The target is a gamma-glutamylcyclotransferase AIG2-like domain-containing protein from Synechococcales, or possibly one domain of it: MELLFVYGSLRQGCTAHHLLDGCHRLSDGVLAASELIDHAGYPMLTAGVGDVNGEVYRVDPSQWPALDAWEEAPQVYERVKRPLVDGRLVWVYQRPSRASESWSTR

The starting design is a 69-residue minibinder: MMSVEEELAEVRREFEAARRRAGGAPPSSAFSYFLRPALQATSEELKARYLPMLVELLRRYRARLEAAQ

The predicted pose of the binder on its target:
């Protein structure tokens, strides 16, 4: 069982939330050193100087194909595992890195 | 007044028309992925949950085609 952090269309009351039907919702979380940018009318998480609040869900492995399809991963969003401020490790859909091109700070 | 079934059929027709106009070039696996469960859903309530997603995926597809020109 894995955790998913959501901050856009997958949130409760939003367009794609039904893809998380049956998932257990946990305490909301905060992702540090981040900010949201606009991508074609959708929020997209990227590195930044702020905090991003979001909802956290427990997801079954069978749900990833539908979630990845909606987020059009890995082409539009990439799914990576990151720690929340409270220490929980969560999957998050965020701005793709230049991928295998890793940023020059490597 | 259109039913959910009629709206799904309309969105599907619009998607296929956009694909034909573009020569079938870029596939939209996301649209196809969600069209299937929308058609298979047994109640109008379930179909209605998928409809706004398909409308949005069509919008994304059209935008992608425009950007590629």
């Amino acid at each position: 069982m894995e955790l998913l952090f959501v901050y856009g269309s997958l949130r409760q009351g939003c367009t794609a939330h039904h893809l998380l039907d049956g998932c257990h919702r946990l305490s909301d979380g905060v992702l540090a050193a981040s900010e949201l940018i606009d991508h074609a009318g959708y929020p997209m998480l990227t590195a930044g100087v702020g905090d991003v609040n979001g909802e956290v869900y427990r997801v079954d492995p069978s749900q990833w194909p539908a979630l990845d399809a909606w987020e059009e991963a890995p082409q539009v969003y990439e799914r990576v595992k990151r720690p929340l401020v409270d220490g929980r490790l969560v999957w998050v859909y965020q701005r793709p890195s230049r991928a295998s091109e890793s940023w020059s700070t490597r | 007044m259109m039913s959910v079934e009629e709206e799904l059929a309309e969105v599907r027709r619009e998607f296929e028309a956009a694909r034909r106009r573009a020569g079938g070039a870029p596939p939209s696996s996301a649209f196809s992925y969600f069209l299937r469960p929308a058609l298979q859903a047994t109640s109008e309530e379930l179909k209605a949950r998928y409809l706004p997603m398909l409308v949005e995926l069509l919008r994304r597809y059209r935008a992608r085609l425009e950007a590629a020109q």

The site on the target comprises the helical residues H18, L19, P65, A66, A69 and W70, the strand residue Y42, and the loop residues T15, A16, D21, E72 and V76. The binder meets it with helices 2 and 3. Every structure and outcome here is computed, and none is measured. Each candidate mutates the running best, which at first is the starting design.

## Candidate 1: L57F/Y61M

In binder helix 3, L57 rests against target W70, while Y61 has no lasting contact with the target. Does L57F/Y61M leave binding unchanged?

No, predicted binding goes down sharply, and the binder can no longer be placed with confidence. A phenyl ring may be too bulky beside target W70, but the loss of binder Y61 could also contribute.

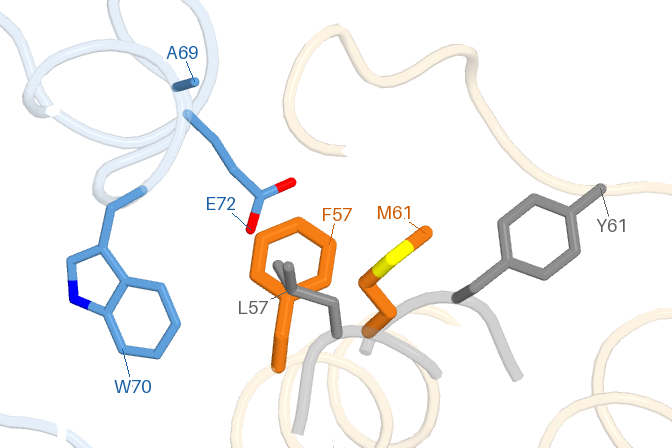
L57F/Y61M near target A69, W70 and E72, with old side chains in gray, new ones in orange and target residues in blue. In every panel, a dashed line is a polar contact in that particular model; the text goes by what most predictions agree on, which may be fewer bonds.

## Candidate 2: E5D/Y33F

Binder E5, in helix 1, does not engage the target. Y33, in helix 2, lies across target P65, A66 and A69 and hydrogen-bonds to the A66 backbone. Is the E5D/Y33F variant worse at binding than the running best?

No, they are predicted to be comparable, and the pair is not kept. F33 covers the same residues without the hydrogen bond, suggesting that the ring matters more than its hydroxyl.

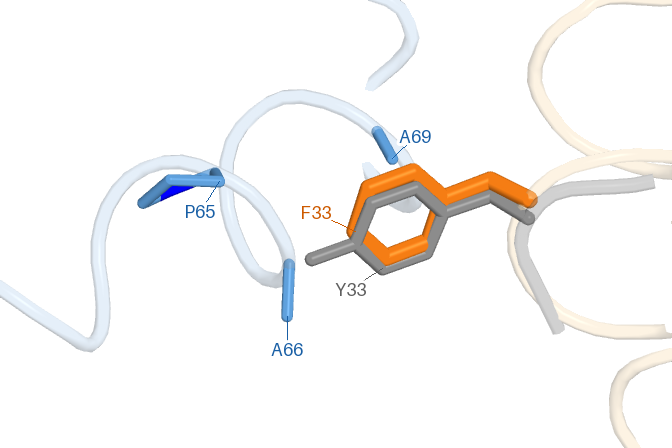
Y33F beside target P65, A66 and A69.

## Candidate 3: F34Y/R49T

F34, in binder helix 2, nestles among target L19, A66, A69 and W70. R49, in helix 3, leans on target H18 and forms a salt bridge with D21. Is binding better after F34Y/R49T, or not?

It is not. Predicted binding is far worse, with no reliable pose. Burying a hydroxyl in a nonpolar patch could be costly, as could giving up the salt bridge, and this pair cannot separate the two.

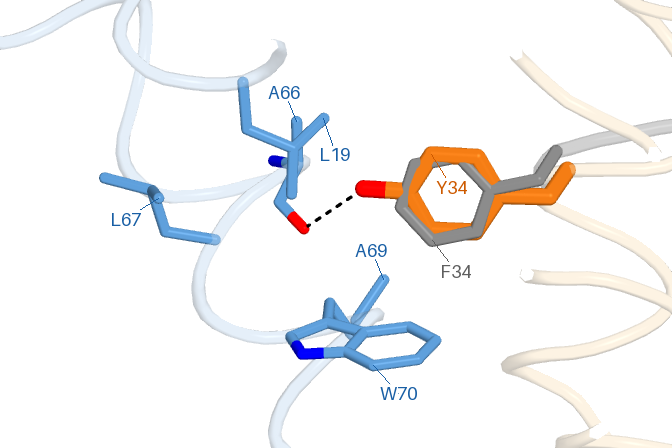
F34Y with target L19, A66, L67, A69 and W70.

## Candidate 4: Y33Q

Glutamine replaces the binder tyrosine that covers target P65, A66 and A69. Is binding to the target lower or higher after Y33Q?

Lower, by prediction. Q33 only grazes target P65 and A69. Since phenylalanine preserves the packing here, the likely problem is that a flexible, polar side chain cannot supply the broad face of a ring.

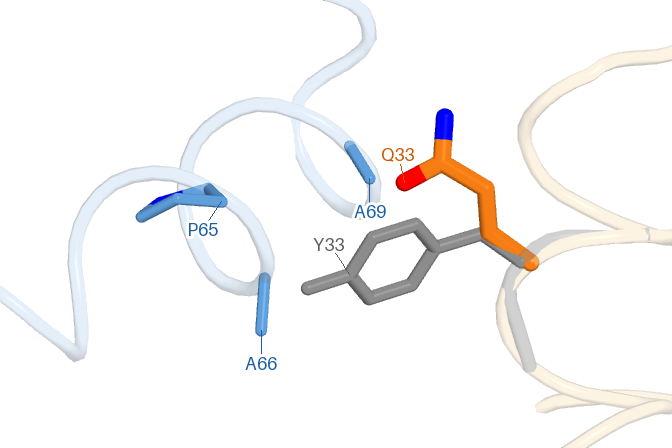
Y33Q next to target P65, A66 and A69.

## Candidate 5: F34V

Valine takes the place of the binder ring lodged among target L19, A66, A69 and W70. Does F34V leave binding unchanged?

No, computed binding falls steeply, and the arrangement of the complex becomes uncertain. Valine is hydrophobic, but it is short and branches close to the backbone, so it probably leaves much of the ring's space empty.

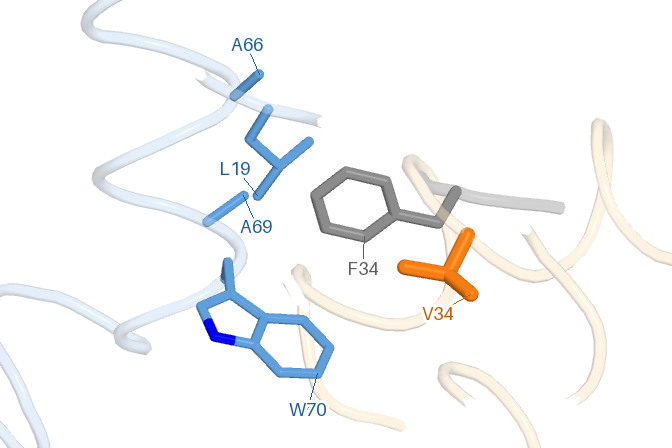
F34V with target L19, A66, A69 and W70.

## Candidate 6: A30Y

A30, in binder helix 2, sits against target E72. Is the A30Y variant worse at binding than the running best?

Yes, it is predicted to be much worse, and no dependable pose emerges. Alanine already reaches the target with just a methyl group, so a tyrosine probably has too little room.

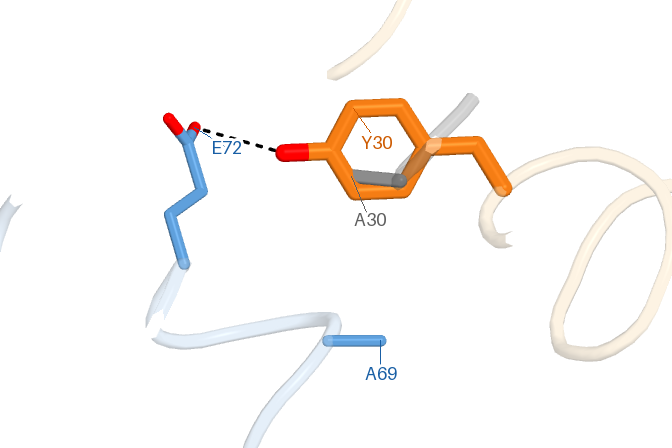
A30Y near target A69 and E72.

## Candidate 7: R60E

R60, in binder helix 3, lies along target W70, hydrogen-bonds to its backbone and forms a salt bridge with target E72. Is binding better after R60E, or not?

It is not. Modelled binding is far worse, and the binder's placement is in doubt. Glutamate cannot donate that hydrogen bond, and its negative charge would likely repel target E72.

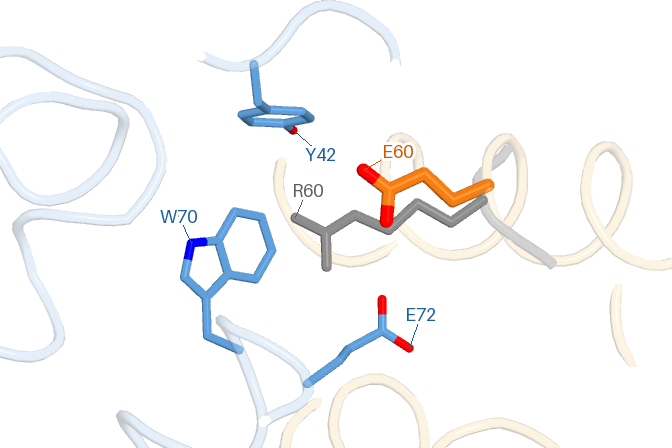
R60E, laid onto the earlier design's pose, with target Y42, W70 and E72.

## Candidate 8: F34D/E56A

Binder F34 occupies the nonpolar patch around target L19 and W70. E56, in helix 3, touches target Y42 and W70 and hydrogen-bonds to Y42. Is binding lower or higher after F34D/E56A?

Much lower in the prediction, which yields no trustworthy pose. Aspartate would put a charge in a greasy spot, and alanine cannot keep the bond to target Y42. Either or both may be responsible.

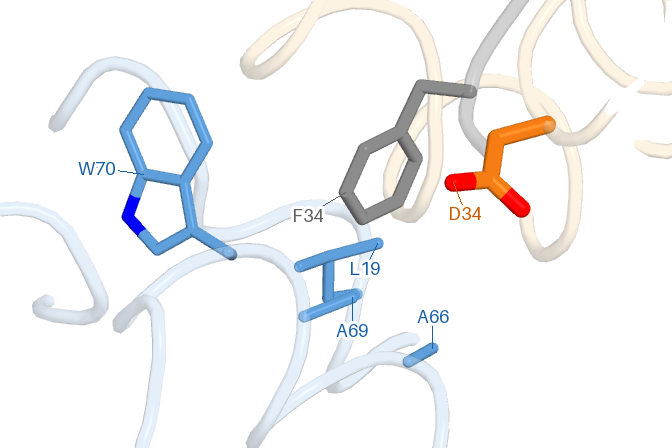
F34D, superimposed on the earlier design's pose, with target L19, A66, A69 and W70.

## Candidate 9: R12Q/M53L

The running best is still the starting design. Its R12, in helix 1, makes no regular target contact, while M53, in helix 3, touches target H18, L19 and W70. Does R12Q/M53L leave binding unchanged?

No, predicted binding goes up, and this becomes the running best. L53 keeps the methionine's partners and also reaches target T15 and A16, while binder R49 gains a backbone hydrogen bond to target H18. A snugger fit of leucine is a plausible reason, though a contribution from R12Q cannot be excluded.

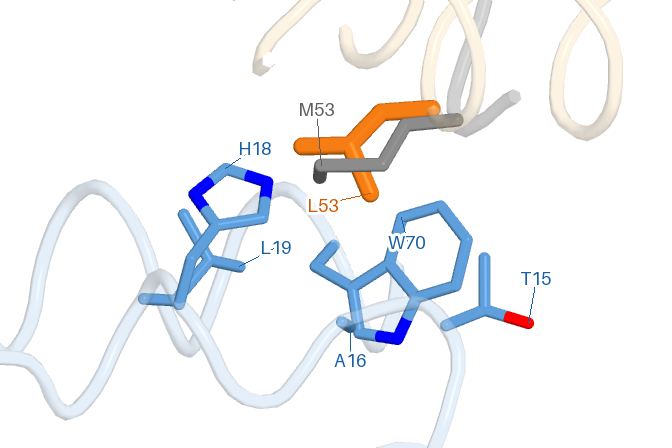
M53L among target T15, A16, H18, L19 and W70.

## Candidate 10: A9R/F34L

Binder A9, in helix 1, has no consistent target partner, whereas F34 contacts target L19, A66, A69 and W70. Is the A9R/F34L variant worse at binding than the running best?

Yes, far worse as computed, with no convincing pose. A9R may play a part, but together with the F34V result this suggests that even a sizeable aliphatic side chain cannot stand in for the flat ring.

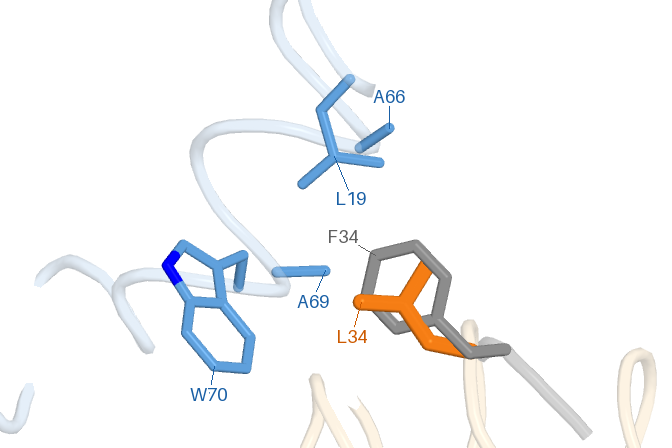
F34L with target L19, A66, A69 and W70.

## Candidate 11: Y33F

Binder Y33 still covers target P65, A66 and A69 and bonds to the A66 backbone, now in a design carrying R12Q/M53L. Is binding better after Y33F alone, or not?

Better, yes, in the prediction, and the mutation is kept. F33 retains the packing without the hydrogen bond, and binder R60 gains a hydrogen bond to target Y42. The hydroxyl again appears dispensable. The neutral result of candidate 2 could reflect either E5D or the different background.

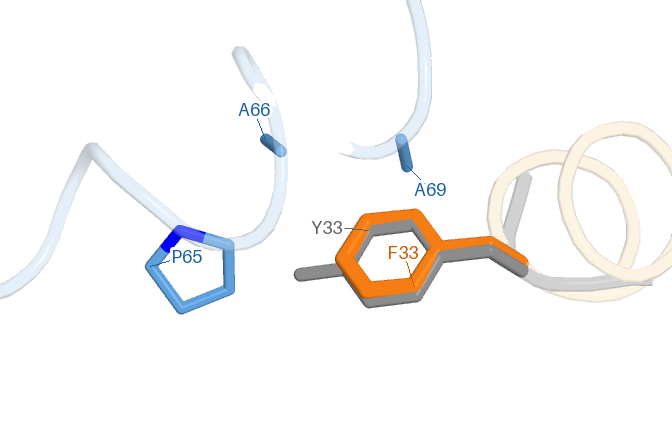
Y33F against target P65, A66 and A69.

## Candidate 12: R59E

R59, in binder helix 3, hydrogen-bonds to the backbone of target A40. Is binding lower or higher after R59E?

Higher, as modelled, so R59E joins the running best. E59 itself has no persistent target contact. Nearby, binder E56 now touches and hydrogen-bonds to target T15, while giving up its packing against Y42. The benefit may be indirect, perhaps because E56 is freer to turn once the arginine a helical turn away is gone.

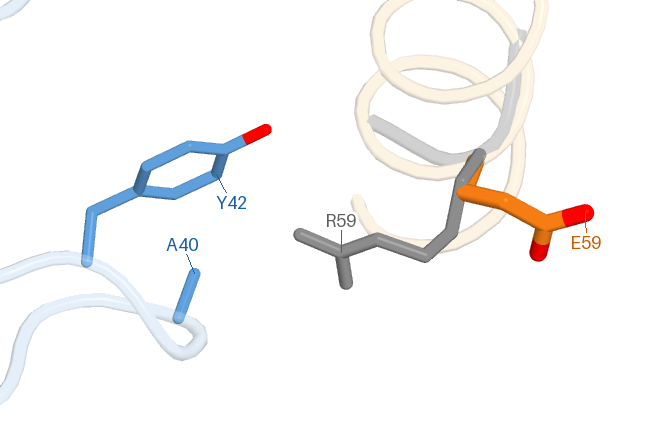
R59E near target A40 and Y42.

## Candidate 13: L8I/P37A

Neither L8, in binder helix 1, nor P37, in helix 2, is in regular contact with the target. Does L8I/P37A leave binding unchanged?

No, computed binding goes up, and both mutations are carried forward. The contacts do not explain this: neither new residue engages the target, and binder R49 loses its backbone hydrogen bond to target H18. Replacing proline may steady the helix that carries F33 and F34, but neither mutation is tested alone.

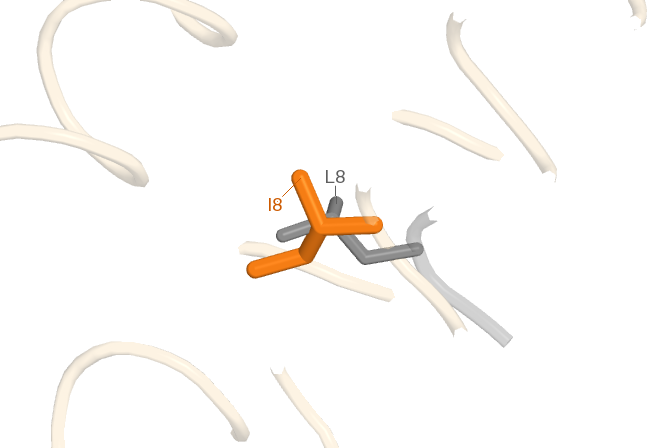
L8I, with no target residue close enough to be drawn.

## Candidate 14: A17E

A17 lies in binder helix 1 and has no stable target contact. Is the A17E variant worse at binding than the running best?

No, their predicted binding is comparable, and alanine stays. E17 finds no target partner either, which probably explains why the added charge matters so little.

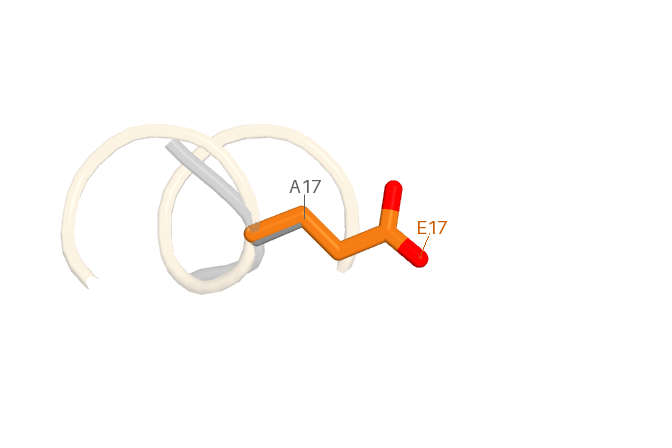
A17E, with no target residue near enough to show.

## Candidate 15: S43T/R49S

S43 sits in a binder loop without engaging the target. Binder R49 rests on target H18 and pairs with D21. Is binding better after S43T/R49S, or not?

It is not. Binding is predicted to be worse. T43 remains uninvolved, while S49 touches target H18 and makes a backbone hydrogen bond to it. The missing salt bridge is the likeliest cause, though the pair alone cannot rule out S43T.

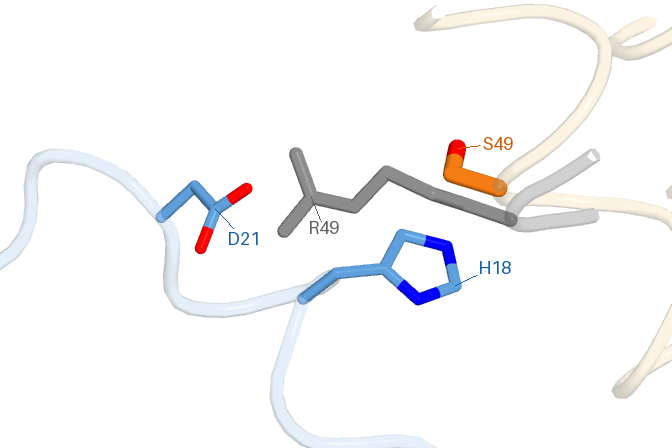
R49S beside target H18 and D21.

## Candidate 16: R49S

Here the only change is to binder R49, the partner of target H18 and D21. Is binding lower or higher after R49S?

Lower, by computation, so this mutation is harmful without S43T. S49 touches target H18 and hydrogen-bonds to it through both backbone and side chain. These bonds apparently do not make up for the long, positive side chain that reaches target D21.

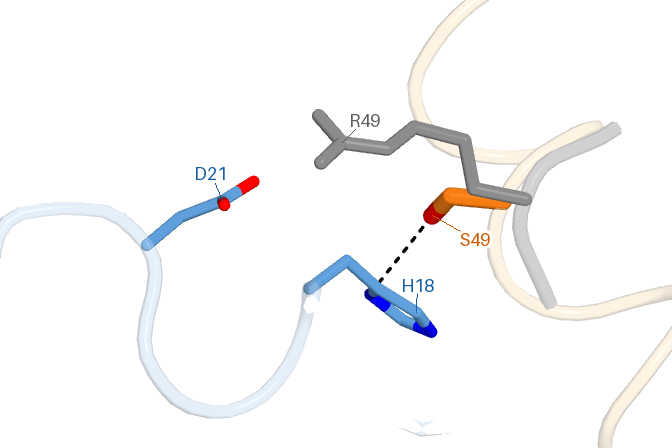
R49S with target H18 and D21.

## Candidate 17: F34R/L53Y

Binder F34 and L53 both touch target L19 and W70. F34 also meets target A66 and A69, and L53 meets T15, A16 and H18. Does F34R/L53Y leave binding unchanged?

No, predicted binding drops greatly, leaving no credible pose, and the pair is discarded. Arginine would bring charge into the nonpolar patch, and tyrosine may overfill the leucine's space. Their separate effects are unknown.

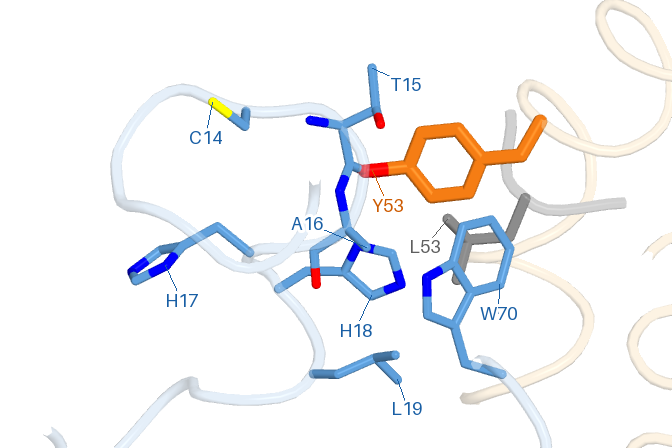
L53Y with target residues C14 through L19 and W70.

## What the target wants

The overall best is candidate 13, which carries L8I/R12Q/Y33F/P37A/M53L/R59E: MMSVEEEIAEVQREFEAARRRAGGAPPSSAFSFFLRAALQATSEELKARYLPLLVELLERYRARLEAAQ

It is predicted to bind far better than the starting design, and its interface is modelled with confidence.

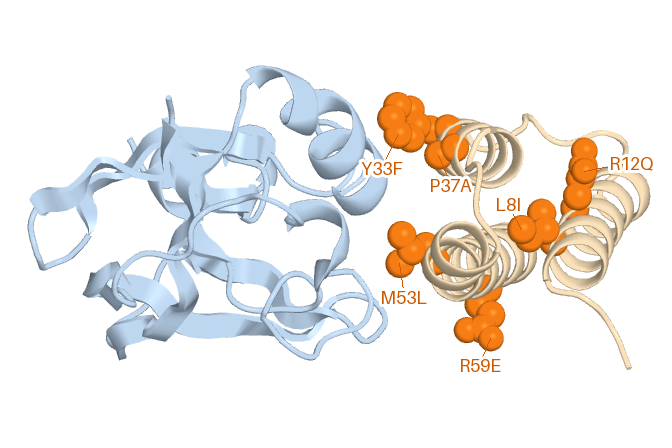
The final complex, with the target in pale blue, the binder in pale orange and the side chains that differ from the start as orange spheres.

The predictions favor a closely fitted nonpolar center. Binder position 34 wants phenylalanine against target L19, A66, A69 and W70. Every candidate that replaces it fares far worse, although only valine is tried alone. Position 33 wants a ring over target P65, A66 and A69, with phenylalanine preferred in the later background. Leucine at 53 and 57 completes the packing around target W70, though both positions are varied only in pairs. Position 30, beside target E72, does well as a small alanine.

Around this center, the predictions favor complementary charges and hydrogen bonds. Binder R49 pairs with target D21, and binder R60 and the untested R64 pair with target E72. Binder E56 bonds to target T15 and Y42. Position 59 does better as glutamate than as arginine, even without a contact of its own, and L8I/P37A shows that predicted gains can also come from residues that do not engage the target.

The changes to avoid, on these predictions, are shrinking F34, trading the ring at 33 for a flexible polar chain, adding bulk at 30, shortening R49 to serine and reversing the charge at 60. Polar or charged groups at 34 and aromatic rings at 53 or 57 also look unfavorable, on the weaker evidence of paired mutations.